# Mutating a minibinder against a bacterial DM2 domain-containing protein

Target sequence: MTTTPKKKNSAFMRPVQVSETLAEIVGAGPMPRTEVTKKLWDYIKKHKLQDPKNKRNINPDAKLAKALGSPQPIDMFKMTSKISQHLKEPTAAPAR

Starting binder sequence: EHMSRKELKKAIKALRELIEEQEERVEESGSEKIKKLFQNLIEAFDFLEVAIESGALDDEDIEEYIKILQEMFQKLVRALENQ

Structure prediction before any mutation:
């Protein structure tokens, strides 16, 4: 019997709900966080949202700006925190 | 002193293992604050791994992000120690 988890029901693999706003970018959930991240990166690369002068900066398009709450350029790592607000465990109903 | 991309990936893998080792303690804590810290750490970590695989970051960016993750991990561990 192994005592080391092998991605069964781990937080890394547990599906999350995706808000309607974020779903326009990454697709509807539920899906694992790793899948959300992969689809987000696919979107960013497809639409060339990285600043070519500074790859850490993302210049949001209209859809991404809606999810981030701002059209302003954002550090990709700070973007992660904003995107997290659109992910929820399958639990209580949304606010309102 | 710069780390090579290979050394950075080794550090990232080691950190992932340390984070995964904390999951049971996080669940047992019953603390919403600790659960949120853990969730934020996981999400930031996954983002870094995918960004590296995609070639989106140079080594300086990766090193800086690792420092951020280490700070987040230390914050989680201290919260676990203080419960």
């Amino acid at each position: 019997m192994t005592t080391t988890p092998k991605k069964k029901n781990s937080a890394f693999m547990r599906p999350v709900q995706v808000s309607e706003t974020l779903a326009e970018i990454v697709g509807a959930g539920p899906m694992p966080r790793t899948e959300v991240t992969k689809k987000l990166w696919d979107y960013i690369k497809k639409h060339k949202l990285q600043d070519p002068k500074n790859k850490r900066n993302i210049n949001p398009d209209a859809k991404l700006a809606k999810a981030l709450g701002s059209p302003q350029p954002i550090d990709m790592f700070k973007m992660t925190s904003k995107i997290s607000q659109h992910l929820k465990e399958p639990t209580a109903a949304p606010a309102r | 002193e710069h780390m090579s991309r290979k050394e950075l990936k080794k550090a990232i893998k080691a950190l992932r293992e340390l984070i995964e080792e904390q999951e049971e303690r996080v669940e047992e804590s019953g603390s919403e604050k600790i659960k949120k810290l853990f969730q934020n750490l996981i999400e930031a970590f996954d983002f870094l791994e995918v960004a590296i695989e995609s070639g989106a970051l140079d080594d300086e960016d990766i090193e800086e992000y690792i420092k951020i993750l280490q700070e987040m991990f230390q914050k989680l561990v201290r919260a676990l120690e203080n419960q």

All structures and binding outcomes here are computed, and none is measured.

## Along the binder's three helices

What follows from tyrosine in place of the binder's Ile19 and leucine in place of both Glu23 and Phe38?

Prediction: The modelled interaction stays about level, so the starting design remains the reference. Position 19 leaves the target's Phe12, and position 23 loses its hydrogen bond to the target's Ala11 backbone. Both leucines settle against Phe12, perhaps compensating.

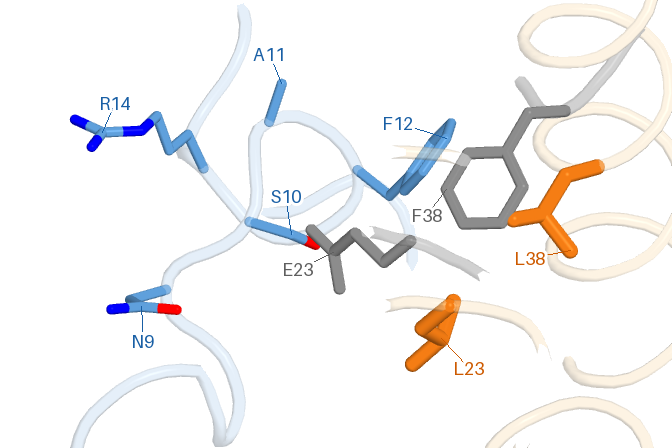
Leucines (orange) in place of Glu23 and Phe38 (gray), beside target residues (blue) including Ala11 and Phe12. These views use one predicted model apiece and draw its polar contacts as dashes; some don't hold up in repeat predictions, and the text doesn't count them.

How does the binder fare with glutamine in place of Arg16, threonine in place of Val50, and valine in place of both Phe38 and Asp58?

Prediction: Affinity is expected to fall, and the binder cannot be placed reliably. In the reference, Val50 rests against the target's Thr37, Lys38 and Trp41, and Phe38 against Ala11. More polar or smaller replacements may fit less well, but no single cause emerges.

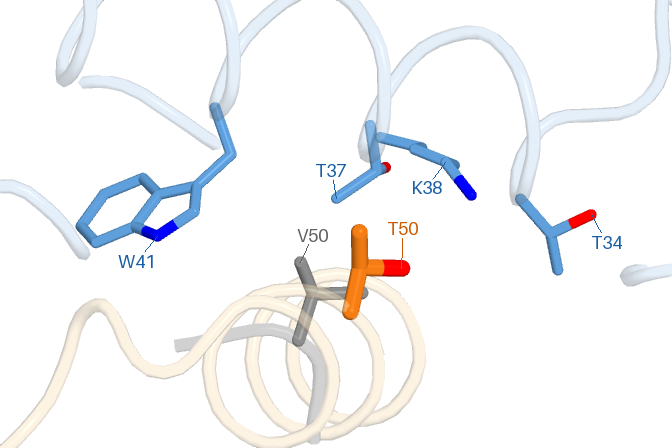
Threonine in place of Val50, near the target's Thr37, Lys38 and Trp41.

What about aspartate in place of Gln39, tyrosine in place of Leu57 and histidine in place of Tyr65?

Prediction: The calculation disfavors this design and leaves its position uncertain. The original residues touch the target's Arg33, Met76 and Phe77, respectively. Added polarity beside the last two, both hydrophobic, is one possible cost.

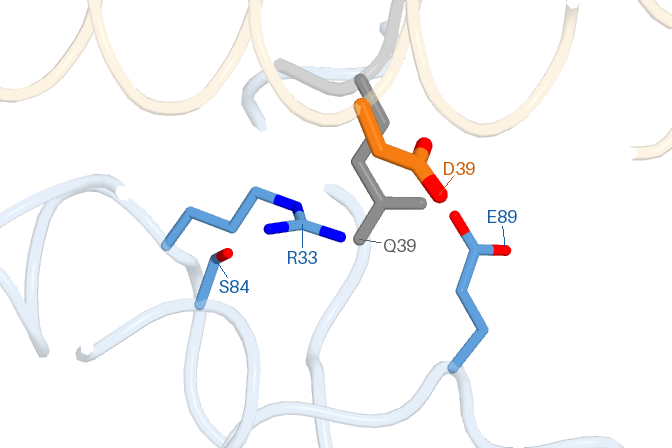
Aspartate in place of Gln39, with the target's Arg33, Ser84 and Glu89.

## The middle of helix 2 and its neighbours

What does lysine in place of Ala44 do?

Prediction: The modelled interaction gets much stronger, and this design becomes the reference. Alanine only grazes the target's Thr80. Lysine reaches further, lying against the target's Phe77 and hydrogen bonding to that residue's backbone and to Ser81. Its hydrocarbon stem and hydrogen-donating tip seem to suit a site that is both greasy and polar.

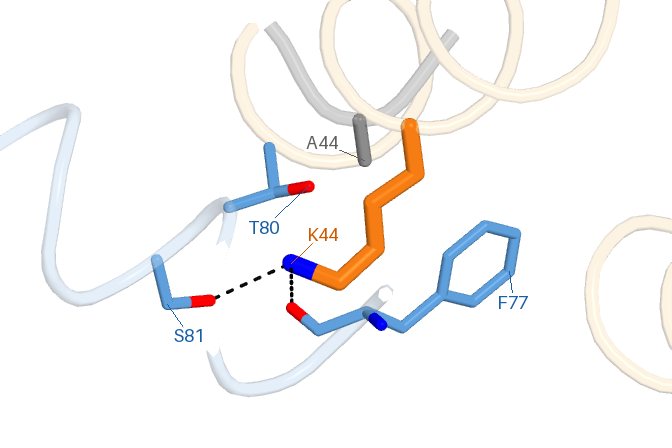
Lysine in place of Ala44, with the target's Phe77, Thr80 and Ser81.

How do histidine in place of Lys44 and serine in place of Asp46 compare?

Prediction: This pair is predicted to diminish binding. Histidine still touches the target's Phe77 and bonds to Ser81, but misses the Phe77 backbone, a plausible source of the loss. Position 46 makes only glancing contact before and after.

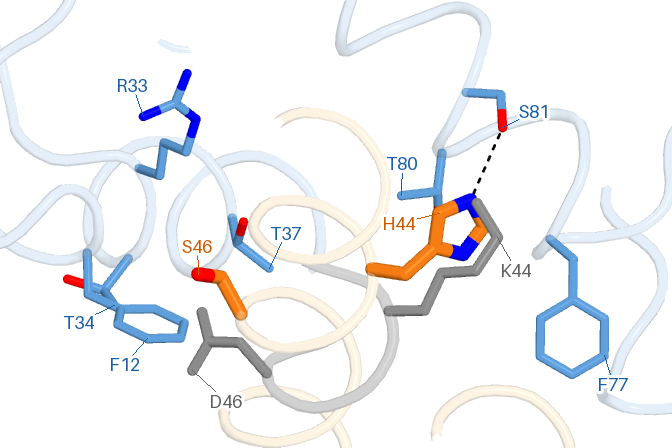
Histidine in place of Lys44 and serine in place of Asp46, near the target's Thr34, Thr37, Phe77 and Ser81.

And valine in place of Lys44, with isoleucine in place of Leu69 in helix 3?

Prediction: Computed affinity falls sharply. Valine touches the target's Phe77, but its side chain can form neither of lysine's hydrogen bonds. Isoleucine also loses leucine's contact with Phe77, so both mutations may contribute.

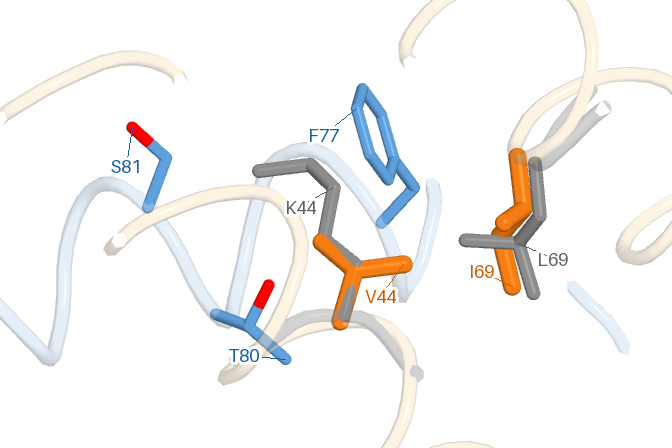
Valine in place of Lys44 and isoleucine in place of Leu69, around the target's Phe77, Thr80 and Ser81.

What comes of valine in place of Phe47, arginine in place of Ser54 and phenylalanine in place of Leu69?

Prediction: The modelled interaction gets far weaker. Phe47 fills a hydrophobic pocket lined by the target's Leu40, Trp41, Met76 and Met79, and the smaller valine reaches none of them. The binder's Lys44 also loses its hydrogen bonds. These losses probably outweigh the arginine's new salt bridge to the target's Asp42, while position 69 keeps touching Phe77.

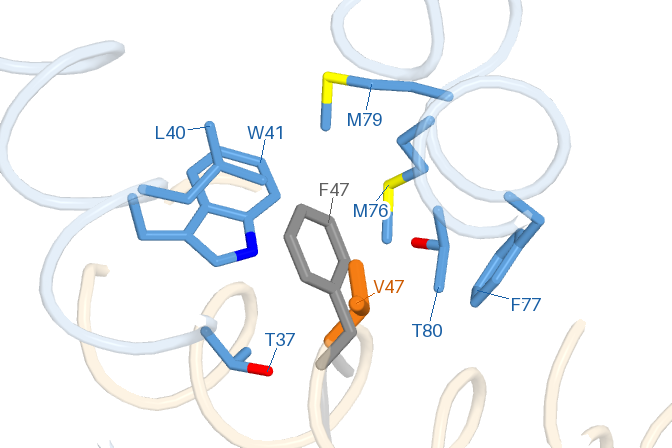
Valine in place of Phe47, among the target's Leu40, Trp41, Met76 and Met79.

Where do lysine in place of Glu23 and glutamine in place of Ala51 lead?

Prediction: The calculation strongly disfavors them and finds no dependable binding arrangement. Ala51 sits against the target's Trp41, where glutamine may be too large. Glu23 only brushes the target's Ser10, though reversing its charge could also matter.

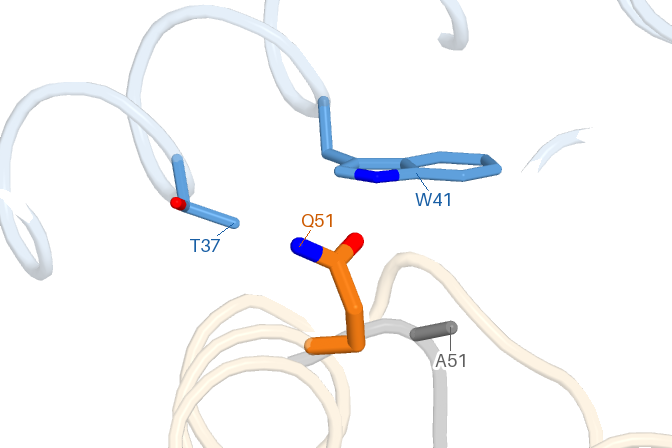
Glutamine in place of Ala51, beside the target's Thr37 and Trp41.

## Around the target's Arg33 and Arg56

What is the effect of tyrosine in place of the binder's Glu43?

Prediction: This mutation is predicted to diminish binding greatly. Glutamate forms a salt bridge with the target's Arg33 and a hydrogen bond with Ser84. Tyrosine trades these for contact with Arg33, Thr80, Ser84 and Leu87. Its large, rigid ring may fit poorly or fail to repay the lost bonds.

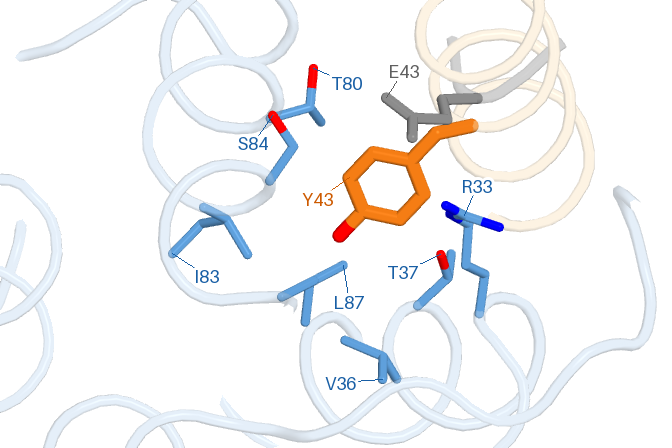
Tyrosine in place of Glu43, near the target's Arg33, Thr80, Ser84 and Leu87.

What about aspartate in place of Glu43, with methionine in place of Tyr65?

Prediction: The modelled interaction gets stronger, making this the new reference. Aspartate retains the salt bridge to the target's Arg33 but not the Ser84 bond. Methionine gives up tyrosine's hydrogen bond to the target's Asp75, keeps Arg56 and Phe77, and adds Met76. A flexible hydrophobic chain may suit that patch, though neither mutation is tested alone.

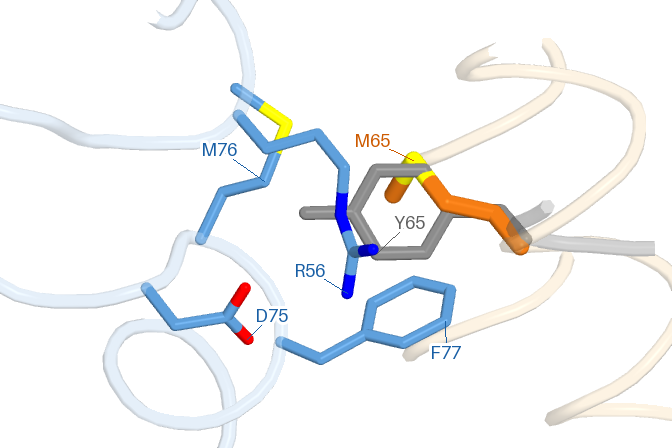
Methionine in place of Tyr65, with the target's Arg56, Asp75, Met76 and Phe77.

How does lysine in place of Gln39 fare?

Prediction: Expected affinity holds roughly steady, and the reference stays. Lysine still touches the target's Arg33, leaves Phe12 and gains a salt bridge with Glu89. Exposed charge pairs often add little, because water already satisfies both partners.

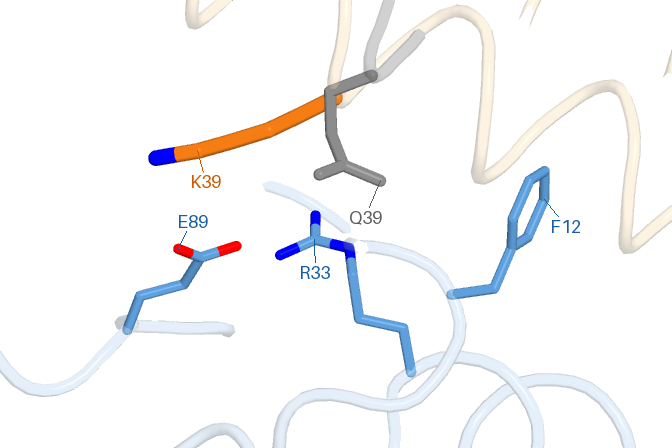
Lysine in place of Gln39, near the target's Phe12, Arg33 and Glu89.

What follows from leucine in place of Asp43, arginine in place of Ser54 and glutamate in place of Ile68?

Prediction: Together they are predicted to boost binding, and all three enter the reference. Leucine exchanges the salt bridge to the target's Arg33 for contact with Arg33, Thr80, Ile83, Ser84 and Leu87. The bridge is thus dispensable here, which suggests that tyrosine's earlier difficulty lies in its shape or polar tip.

Arg54 shifts from serine's contact with the target's Lys45 to lie on Trp41, pair with Asp42 and bond to the Lys38 backbone. Glu68 keeps touching the target's Phe77 and adds a salt bridge with Arg56. Each mutation's share is unknown.

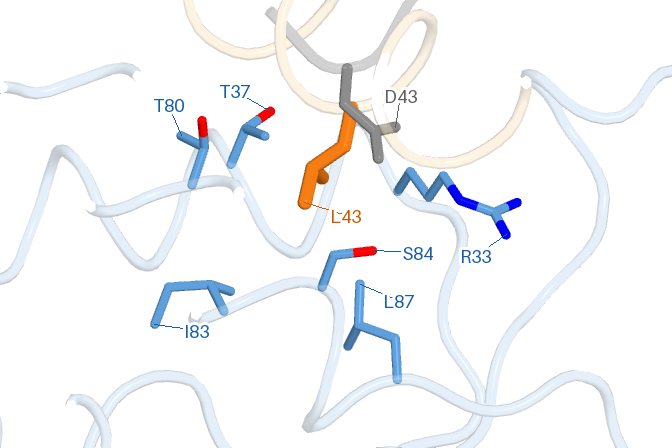
Leucine in place of Asp43, among the target's Arg33, Thr80, Ile83, Ser84 and Leu87.

## The binder's loop and the length of helix 2

What does phenylalanine in place of the loop's Leu57 do?

Prediction: Modelled affinity falls steeply. The ring keeps leucine's contacts with the target's Lys55, Arg56 and Met76 and adds Trp41. However, the binder's Arg54 leaves Trp41, and its Asp58 loses a salt bridge to Lys55. The extra bulk seems to displace useful neighbours.

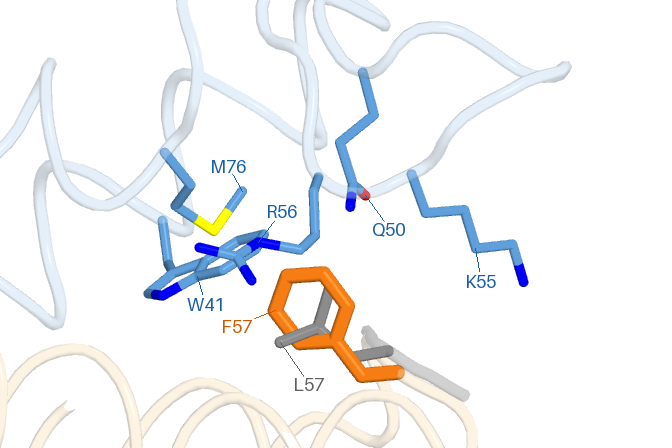
Phenylalanine in place of Leu57, with the target's Trp41, Lys55, Arg56 and Met76.

How about isoleucine in place of Glu27, lysine in place of Leu43 and tryptophan in place of Asp46?

Prediction: The modelled interaction gets weaker. Isoleucine cannot keep the salt bridge to the target's Arg14. Lysine retains only Ser84 from leucine's broad patch and may be repelled by Arg33. Tryptophan touches the target's Phe12 and Thr34 as aspartate does, while helix 1 loses contact with Phe12.

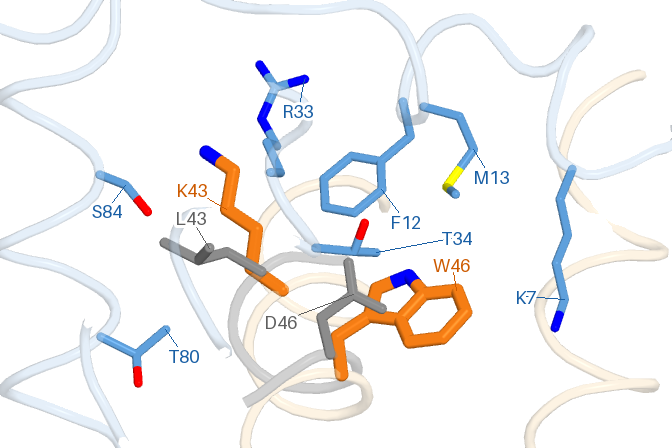
Lysine in place of Leu43 and tryptophan in place of Asp46, near the target's Phe12, Arg33, Thr34 and Ser84.

What happens with valine in place of Ile42?

Prediction: The calculation shows no clear preference, so isoleucine stays. The shorter valine loses the target's Arg33 but keeps Ala11 and Phe12, suggesting that the Arg33 contact contributes little.

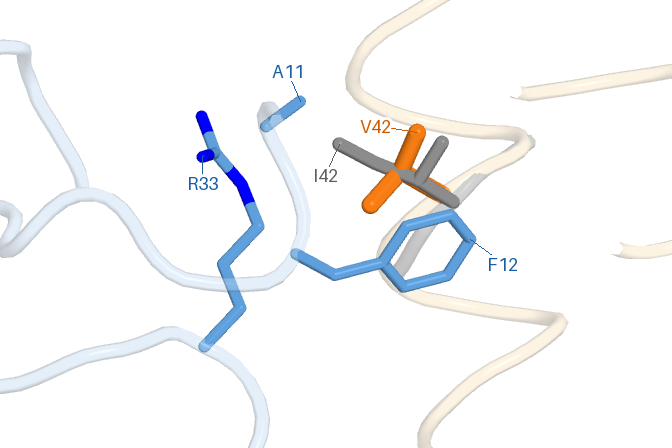
Valine in place of Ile42, beside the target's Ala11, Phe12 and Arg33.

What comes of lysine in place of both Arg16 and Glu21, alanine in place of Asp46 and glutamate in place of Val50?

Prediction: Computed affinity rises, and this design takes over as the reference. Position 16 still touches the target's Phe12, and position 21 has no lasting target contact. Ala46 leaves Phe12, keeps Thr34 and gains Thr37, including a backbone hydrogen bond, perhaps because a small side chain allows a closer approach. Glu50 preserves valine's contacts with the target's Lys38 and Trp41, and its charge may complement that lysine. The credit cannot be divided.

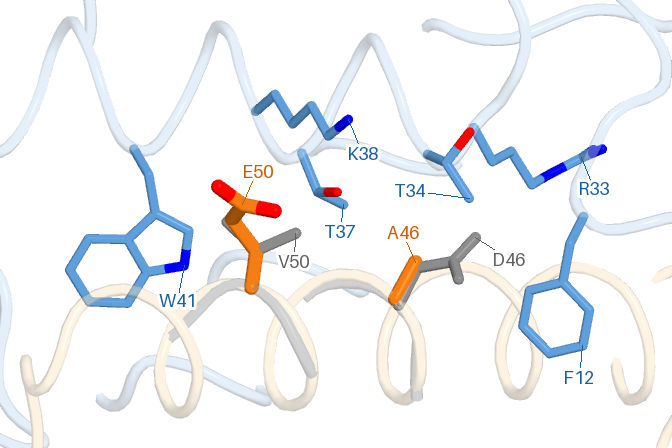
Alanine in place of Asp46 and glutamate in place of Val50, with the target's Thr34, Thr37, Lys38 and Trp41.

And glutamate in place of Ala46, arginine in place of Phe47 and glutamine in place of Met65?

Prediction: This design is heavily disfavored by the calculation. Arginine hydrogen bonds to the target's Thr80 and Met76 backbone but abandons Leu40, Trp41, Ile44 and Met79. Glutamate bonds to Thr34 but loses Thr37, and glutamine keeps only Phe77 of methionine's partners. The binder's Lys44 also leaves Phe77. The new polar bonds apparently cannot replace the lost packing.

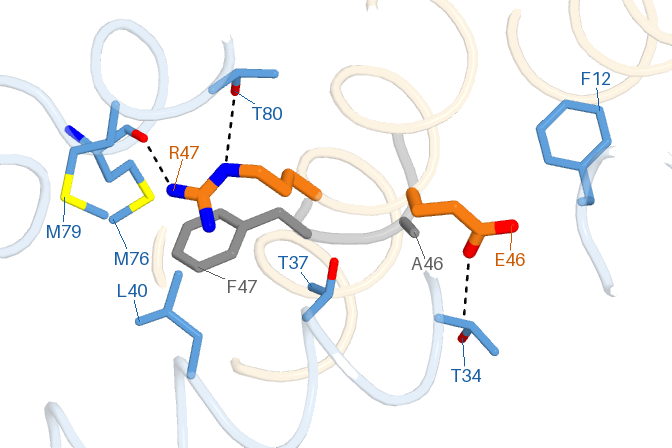
Arginine in place of Phe47 and glutamate in place of Ala46, near the target's Thr34, Thr37, Met76 and Thr80.

## The whole interface

The best design is the reference that introduces Lys16, Lys21, Ala46 and Glu50, and it also carries Leu43, Lys44, Arg54, Met65 and Glu68. Its interface is modelled with confidence, and its predicted binding is far stronger than the starting design's.

Final sequence: EHMSRKELKKAIKALKELIEKQEERVEESGSEKIKKLFQNLILKFAFLEEAIERGALDDEDIEEMIKELQEMFQKLVRALENQ

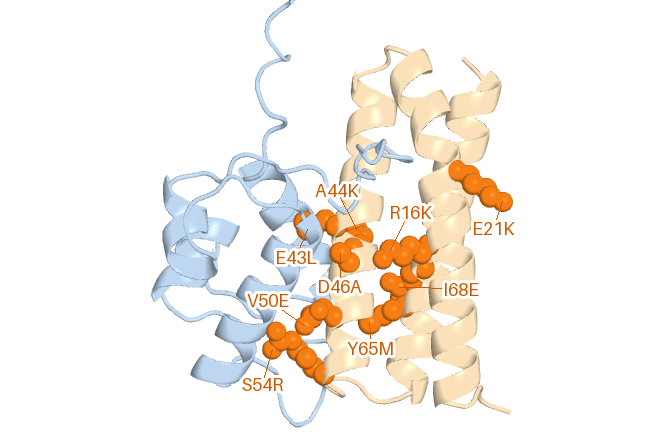
The final complex, with the target pale blue, the binder pale orange and side chains that differ from the start as orange spheres.

The predictions favor a binder whose second helix carries the interface. The clearest single gain is lysine at 44, long enough to lie on the target's Phe77 and bond to its backbone and Ser81. Favored designs keep phenylalanine at 47, in the pocket around the target's Leu40, Trp41, Met76 and Met79, and the compact leucine at 57.

Evidence from combined mutations supports leucine at 43 against the target's Ile83 and Leu87, methionine at 65 by Met76 and Phe77, and alanine at 46 and 51. Around this core, the binder's Glu27, Arg54, Asp58 and Glu68 pair with the target's Arg14, Asp42, Lys55 and Arg56. Positions 39 and 42 tolerate the replacements tried.

The calculation advises against tyrosine at 43 and phenylalanine at 57 and, less directly, against small or charged residues at 47 and shorter side chains at 44. Above all, it disfavors gaining new contacts at the expense of the central packing and hydrogen bonds.